A phenylalanine sits on one helix of this target, an oily ring flanked by charged side chains. The protein is a bacterial cyclic nucleotide-binding domain-containing protein, and its partner here is a 77-residue minibinder. Structures and the effects of edits are all computed predictions, not measurements.

The target: MEQDQKQAVIQKIQELRGLRIFSVLTDRDIFEVMKRSDIISVPEGSTVFTEGDEDQALYVIIKGEFEVTARSPVSGELIRFSCAGQGLVFGEMAFLDRQPRSATITATEDSEVFGFTREDYEDLLAASPATAARFMMGVAEILSRRLRGVDQRIKHST

The starting binder: MSILDEVLEFLSKIEDPKKEKQRQKVFVILVFYEILQDDGSKIPPIFKKDAEKLIKALRELGVPESFIEKMKKNGFL

Computed backbone of the complex, before any changes:
């Protein structure tokens, strides 16, 4: 009971340690981040945030699959794509630039995410600037990888 | 049994749905802190600001003040 709950938490911590965003973090760094963050269960069909919302959290997929939709400013049509796979990040744009959400994110299966608000980051920065710097490097590395993927699609486009 | 284990046992018995999110978060924090203490590394004390937030959460969850005082005496807060 208490021992079973404790073991489940230990396993979850090890799962988080394996995420690419945390690869540059020490165990103490991960602890400081986890104190200021949430692990959130997202049932199939639930919406994490909606295009135009003003919240500023980033999310890291622990497990599951999400659909990303946005309305084209030109055609008005919904643009859809999936975001699946442990360690993928979404919601980072509003977290980084403080603009309204650029898309709607909906779980397409029972999912779980790590959530970290801009306010959580500012508190982390005040408490441990070195941890905050390493966390932001982790975010930057994920975005760099994503940008390289976009570059490859552009190169193969005809 | 360490005071952290006594607090974790107390938290594991809370069944109030309104407290469940806060209970889980505090439980995770204390387990992780215990892991950091057990690996033999020299771990600095919890930051004073973070200690104040944790004490507030423990009180809101109904943790006895005697447990909180034990945590302070043992250098966890």
């Amino acid at each position: 009971m208490e021992q079973d709950q404790k073991q489940a938490v230990i396993q979850k911590i090890q799962e988080l340690r394996g995420l690419r965003i945390f690869s540059v973090l020490t165990d103490r760094d991960i602890f400081e981040v986890m104190k200021r963050s949430d692990i959130i269960s997202v049932p199939e069909g639930s919406t994490v945030f909606t295009e135009g919302d003003e919240d500023q959290a980033l999310y890291v997929i622990i497990k599951g699959e999400f659909e990303v939709t946005a309305r084209s400013p030109v055609s008005g049509e919904l643009i859809r794509f999936s975001c699946a796979g442990q360690g993928l990040v979404f919601g980072e744009m509003a977290f980084l630039d403080r603009q309204p959400r650029s898309a709607t994110i909906t779980a397409t299966e029972d999912s779980e995410v790590f959530g970290f608000t801009r306010e959580d980051y500012e508190d982390l920065l005040a408490a441990s600037p070195a941890t905050a710097a390493r966390f932001m490097m982790g975010v930057a590395e994920i975005l760099s990888r994503r940008l390289r993927g976009v570059d490859q699609r552009i190169k193969h486009s005809t | 049994m360490s005071i952290l284990d006594e607090v974790l046992e107390f938290l594991s018995k809370i069944e109030d749905p309104k407290k469940e999110k806060q209970r889980q978060k505090v439980f995770v924090i204390l387990v992780f802190y215990e892991i950091l203490q057990d690996d033999g590394s020299k771990i600095p004390p919890i930051f004073k600001k973070d200690a104040e937030k944790l004490i507030k959460a423990l009180r809101e969850l109904g943790v006895p003040e005697s447990f909180i005082e034990k945590m302070k005496k043992n250098g966890f807060l």

Each trial edits the template, meaning the best design so far.

What happens with Y33->N and E34->F, on the binder's second helix? Y33 rests against that phenylalanine, target F31, while E34 forms a salt bridge with target K6. The pair is predicted to weaken binding severely, and no reliable complex emerges. Losing either the ring contact or the charge pairing could be responsible.

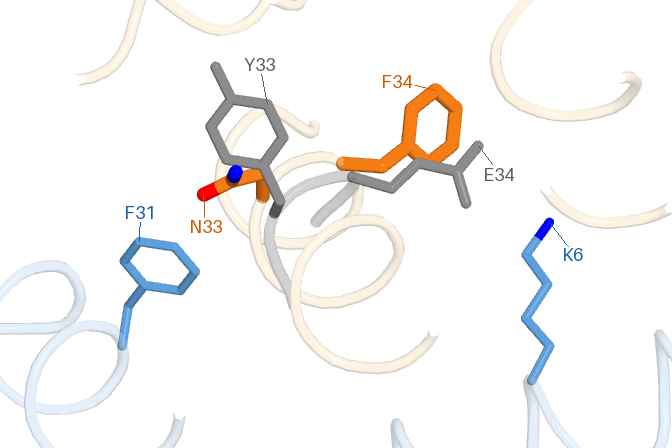
Y33->N and E34->F beside target K6 and F31, with old side chains gray, new ones orange and target residues blue. Here and below, any dashes link polar atoms that lie close in one sampled model; the discussion ignores those that don't recur across predictions.

How about V28->M, where the binder's valine touches target V9? This edit is predicted to boost binding, and it enters the template. Methionine keeps that contact and also reaches target K12, M34 and I39. Its long, flexible side chain probably fills space that valine leaves empty.

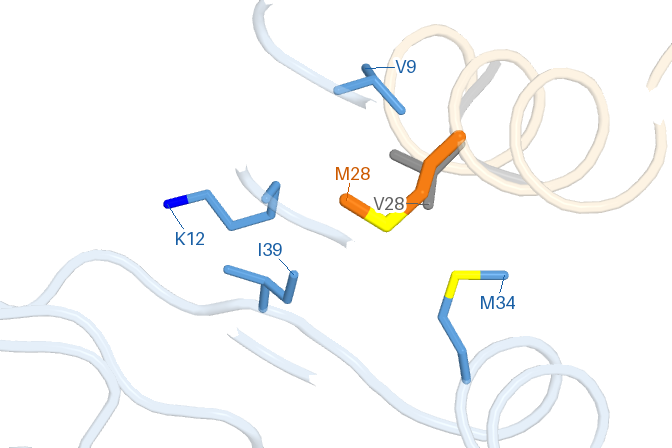
V28->M with target V9, K12, M34 and I39.

What do S12->F and F27->M do together? S12, on the binder's first helix, touches target E2 and hydrogen bonds through the backbone to Q5. Binder F27 lies against target Q5, K6 and V9. The variant outperforms in silico and becomes the template. F12 keeps the serine's interactions and adds packing on target Q5 and K6, while M27 retains only V9. One ring seems to take over from another, though neither edit can claim the credit alone.

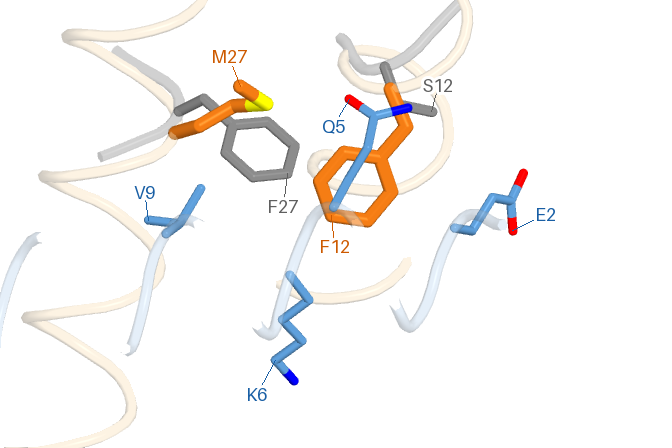
S12->F and F27->M with target E2, Q5, K6 and V9.

How does the template take V31->F, E34->Y and D50->Q? Binder V31 nestles against target V9, I10 and I13, and E34 pairs with target K6. D50, on the binder's third helix, forms salt bridges with target K35 and R36. By the model, this variant is far less likely to bind, and its placement is uncertain. A ring may crowd the valine's spot, and the other edits remove favorable charges.

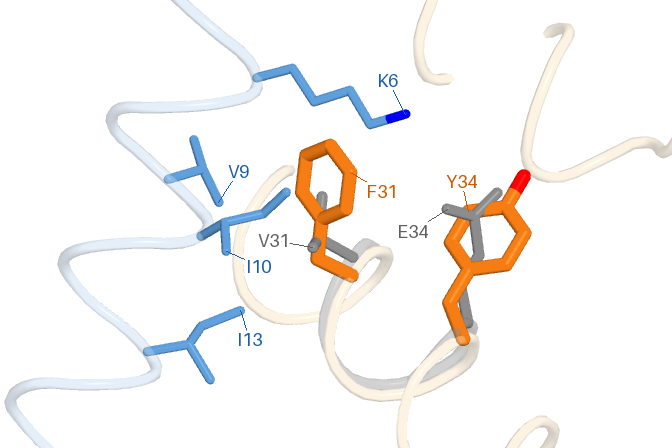
V31->F and E34->Y with target K6, V9, I10 and I13.

What about F12->I, K13->R and K25->F? Binder F12 covers target E2, Q5 and K6, and binder K13 grazes E2. Binder K25 hydrogen bonds to the backbone of target M34, K35 and S37. The set is predicted to be highly damaging, leaving no dependable pose. Phenylalanine cannot donate the lysine's hydrogen bonds, which is one plausible cause alongside the loss of the ring at 12.

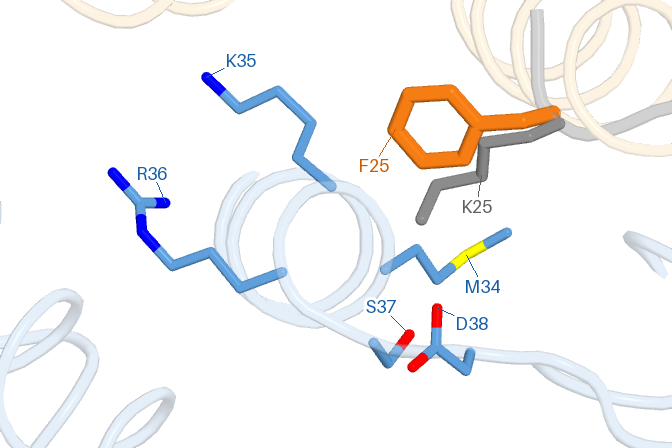
K25->F beside the target stretch from M34 to D38.

What follows from D5->S and F12->W? Binder D5 makes a salt bridge with target K6, which F12 also touches, along with E2 and Q5. This variant underperforms in silico. S5 has no lasting contact with the target, while W12 touches the same residues as phenylalanine. The missing salt bridge and the larger ring are both suspects.

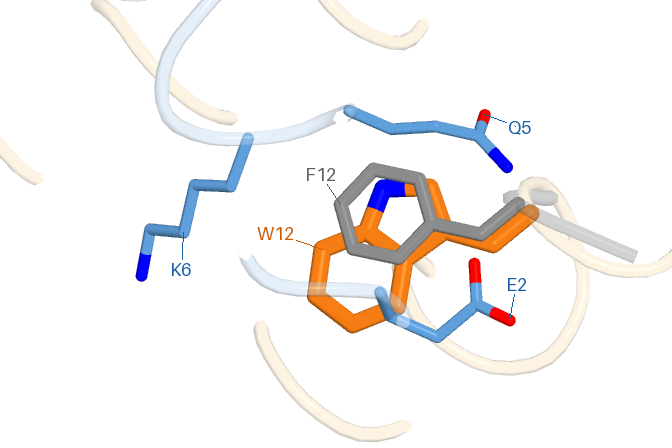
F12->W with target E2, Q5 and K6.

And F12->W alone, replacing the ring that lies on target E2, Q5 and K6? It is predicted to diminish binding. Tryptophan packs on Q5 and K6 and hydrogen bonds to Q5, but leaves E2. Binder M27, F32 and L36 also lose contacts, with target V9, D27 and R28 respectively. The extra bulk may nudge the binder out of position.

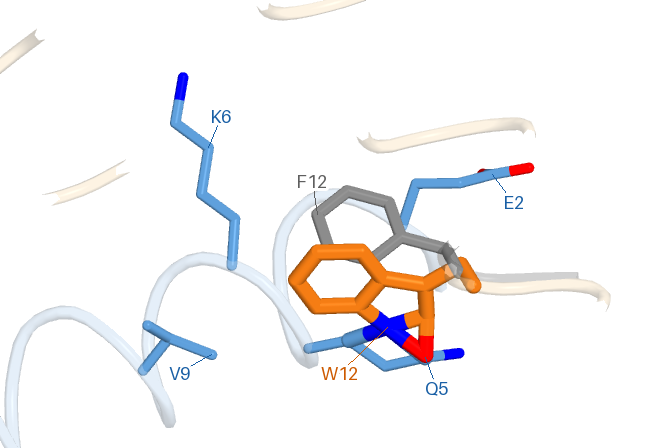
F12->W with target E2, Q5, K6 and V9.

Where do E9->M, E34->R and D50->W lead? Binder E9 sits near the similarly charged target E2, while E34 pairs with target K6 and D50 with target K35 and R36. Predicted binding weakens sharply, and the model cannot settle on a complex. Any relief near E2 is probably outweighed by losing the salt bridges and putting a positive charge beside K6.

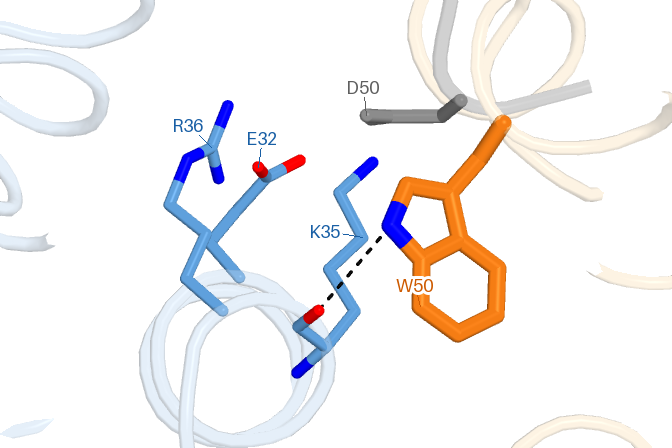
D50->W with target E32, K35 and R36.

What is the effect of R23->T and I29->L, both on the second helix? Binder R23 hydrogen bonds to target Q5, and I29 lies against target F31, M34 and K35. The variant is less likely to bind, by the model. Leucine keeps the same partners, but T23 makes no consistent contact, and binder K25 loses its bond to target M34. Lost hydrogen bonds may outweigh the new packing of binder I46 and F47 on target F31.

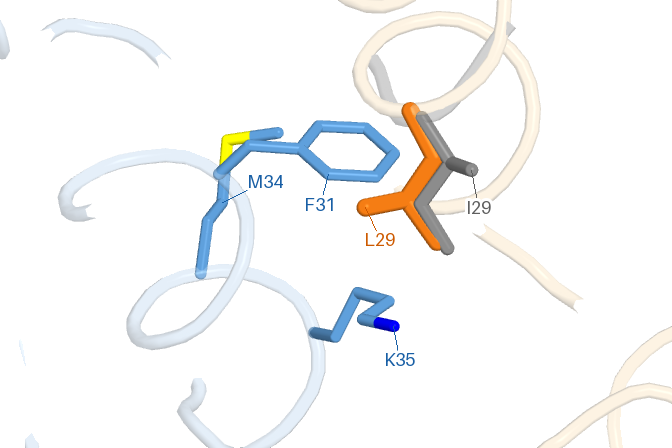
I29->L with target F31, M34 and K35.

How do E9->N, F32->V and F47->Y fare? Binder E9 is near target E2, and F32 sits among target I13, D27, I30, F31 and M34. F47, in a binder loop, touches target A127. The combination underperforms badly in silico. N9 only brushes E2 and Y47 adds a hydrogen bond to the backbone of A127, but V32 no longer reaches D27 or I30. An underfilled hydrophobic patch is the likeliest explanation.

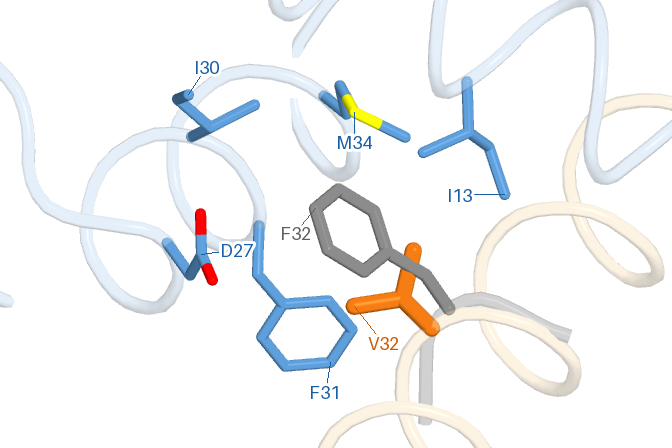
F32->V with target I13, D27, I30, F31 and M34.

What comes of F12->S, I46->E and D50->E? Binder F12 covers target E2, Q5 and K6, loop residue I46 skims target K35, and D50 pairs with K35 and R36. These edits are predicted to diminish binding greatly. E46 takes over the salt bridge to K35 and E50 keeps the one to R36, but S12 gives up the packing on Q5 and K6. Rearranged charge pairs apparently do not make up for the ring.

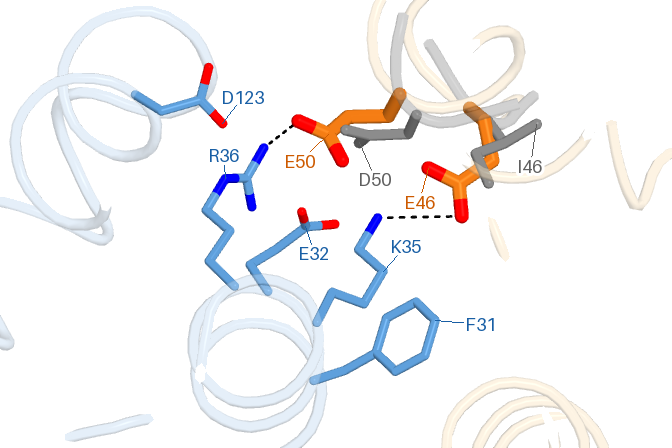
D50->E and I46->E with target F31, E32, K35, R36 and D123.

What about K21->R and I43->W? Binder K21 makes glancing contact with target D38, as loop residue I43 does with target R28. The pair is predicted to be tolerated, with essentially no change, and the template stays. R21 grazes target D38 and I39, and W43 packs on target F31. That gain may be offset by contacts lost at binder K25, F32 and L36.

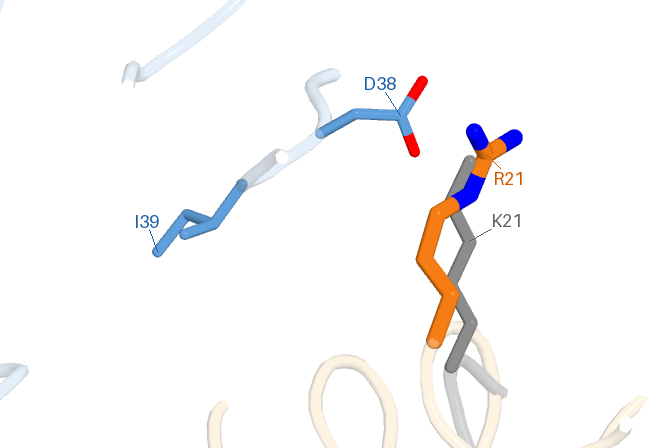
K21->R with target D38 and I39.

How does the model treat F12->P, R23->D and I43->V? Binder F12 and R23 both engage target Q5, while I43 is at the fringe of target R28. The edits are predicted to be very damaging, with no trustworthy pose. Proline removes the ring and can disrupt a helix, and aspartate reverses the arginine's charge, so either could unsettle this end of the interface.

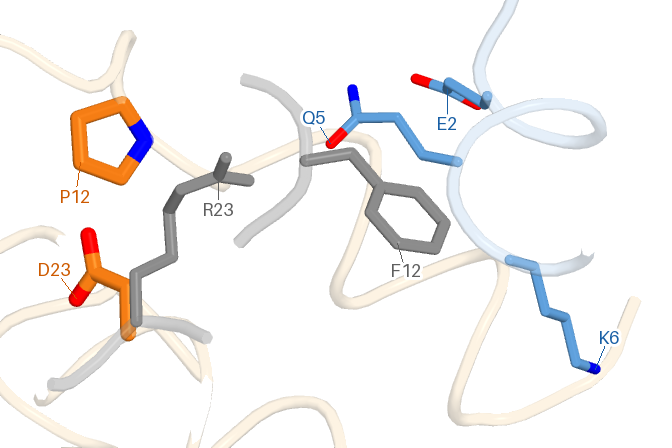
F12->P and R23->D, overlaid on the template's pose, with target E2, Q5 and K6.

What if F12->S comes with I43->Y? The old residues are the ring against target E2, Q5 and K6 and the isoleucine skimming target R28. The result is predicted to weaken binding. Y43 now rests on R28, but S12 again keeps only the E2 contact and the backbone bond to Q5. The lost ring probably matters more than the added one.

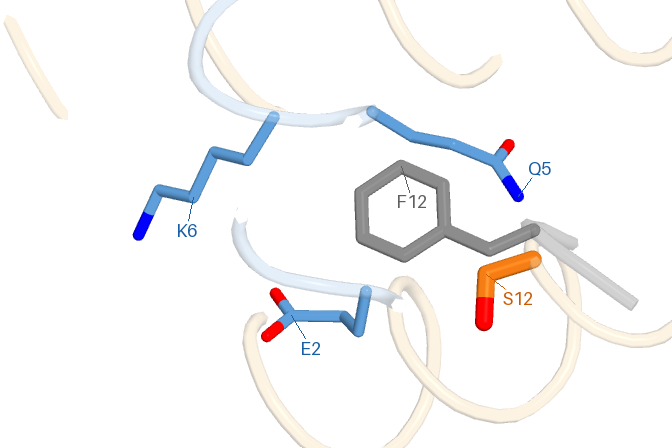
F12->S with target E2, Q5 and K6.

How do K13->G, I46->P and F47->N turn out? Binder K13 and I46 only brush target E2 and K35 respectively, and F47 leans on target A127. The set is predicted to be advantageous, and all three edits join the template. G13 and P46 make no sustained contact, and N47 just grazes target R36 and A127. The contacts do not explain the gain, though proline might stiffen the loop.

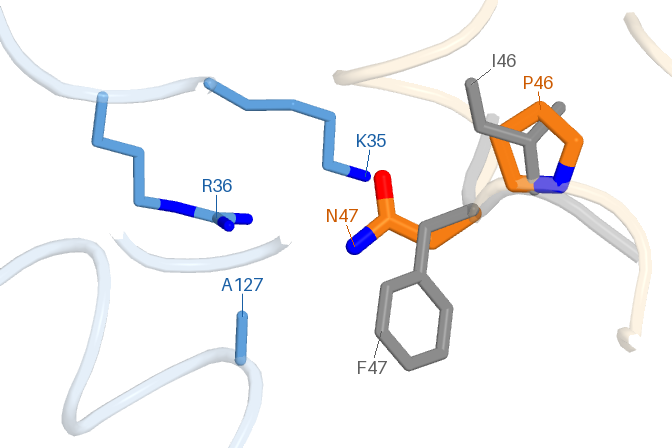
F47->N and I46->P with target K35, R36 and A127.

What do V31->L, F32->R and P44->N bring? Binder V31 packs against target V9, I10 and I13, F32 occupies the patch between target I13 and F31, and loop residue P44 touches target R28. The variant is much less likely to bind, by the model, which finds no convincing arrangement. Burying arginine's charge among oily side chains is probably costly, although the other edits may contribute.

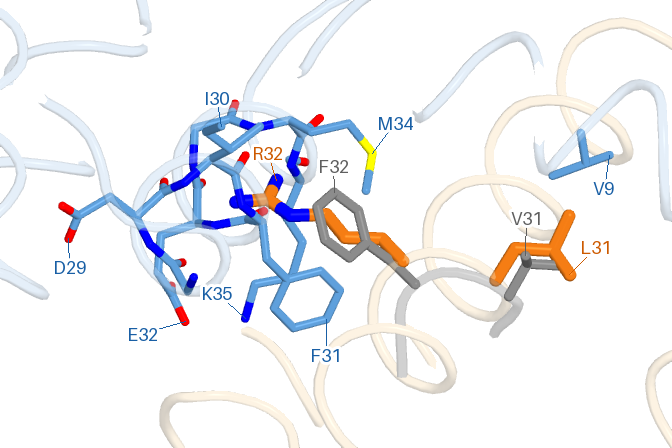
F32->R and V31->L, overlaid on the template's pose, with target V9 and the stretch from R28 to K35.

What does F32->I do by itself, replacing the ring among target I13, D27, I30, F31 and M34? It is predicted to weaken binding substantially. Like valine, isoleucine keeps I13, F31 and M34 but misses D27 and I30. Being hydrophobic seems insufficient here without the reach of a flat ring.

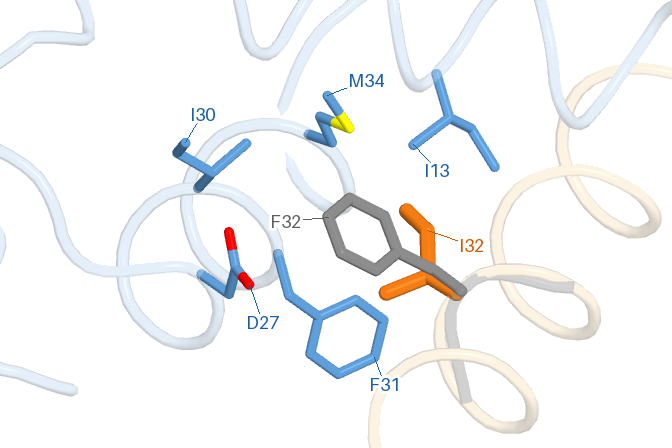
F32->I with target I13, D27, I30, F31 and M34.

What happens with K25->V, M27->Y and I29->A? Binder K25 bonds to the backbone of target M34, K35 and S37, M27 touches target V9, and I29 rests on target F31 and K35. The variant underperforms by a wide margin in silico and has no reliable pose. Valine cannot make the lysine's bonds, alanine offers little packing, and tyrosine may crowd F12, but their effects cannot be separated.

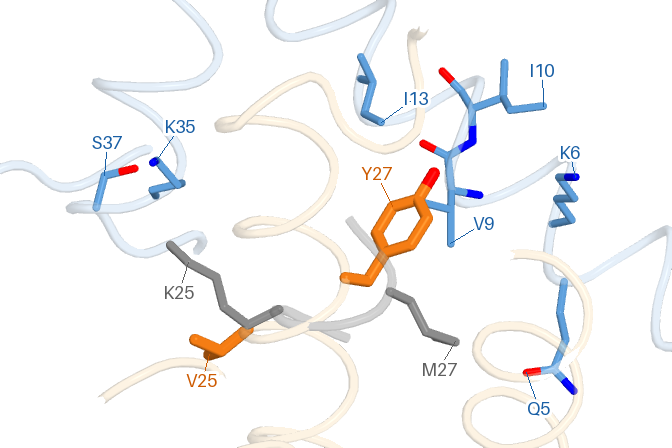
K25->V and M27->Y, overlaid on the template's pose, with target Q5, K6, V9, I10, I13, K35 and S37.

The best design carries S12->F, K13->G, F27->M, V28->M, I46->P and F47->N. It has a confidently modelled interface and is predicted to bind far better than the start.

Its sequence: MSILDEVLEFLFGIEDPKKEKQRQKVMMILVFYEILQDDGSKIPPPNKKDAEKLIKALRELGVPESFIEKMKKNGFL

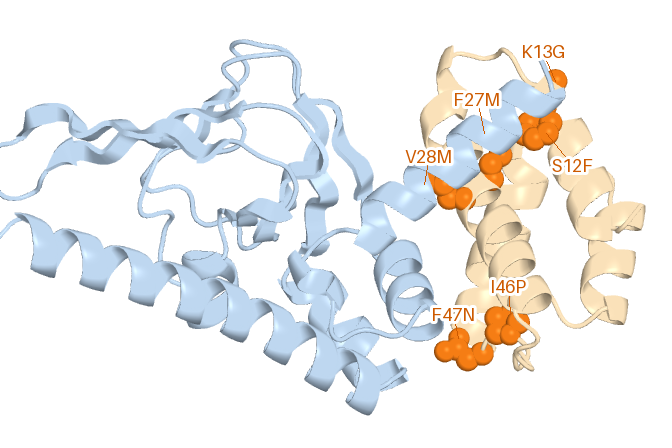
The final complex, with the target pale blue, the binder pale orange and side chains that differ from the start as orange spheres.

The predictions favor a binder that lays a hydrophobic helix across target V9, I13, F31 and M34. Single edits give the clearest evidence for three binder positions. Position 32 wants phenylalanine rather than a shorter, branched side chain. Position 28 does better with methionine, which reaches target K12, M34 and I39. Position 12 suits phenylalanine against target E2, Q5 and K6, where tryptophan appears too large. Binder M27, I29, V31, Y33 and L36 complete the packing.

Around that core, the predictions favor keeping polar partners, though this evidence comes from combined edits. These are binder K25 for the target backbone at M34, K35 and S37, binder R23 for target Q5, binder D5 and E34 for target K6, and binder D50 for target K35 and R36. Loop positions 43, 46 and 47 look more forgiving. The changes to avoid are shrinking the rings at 12 and 32, putting charge into the oily center, and trading the polar anchors for hydrophobic side chains.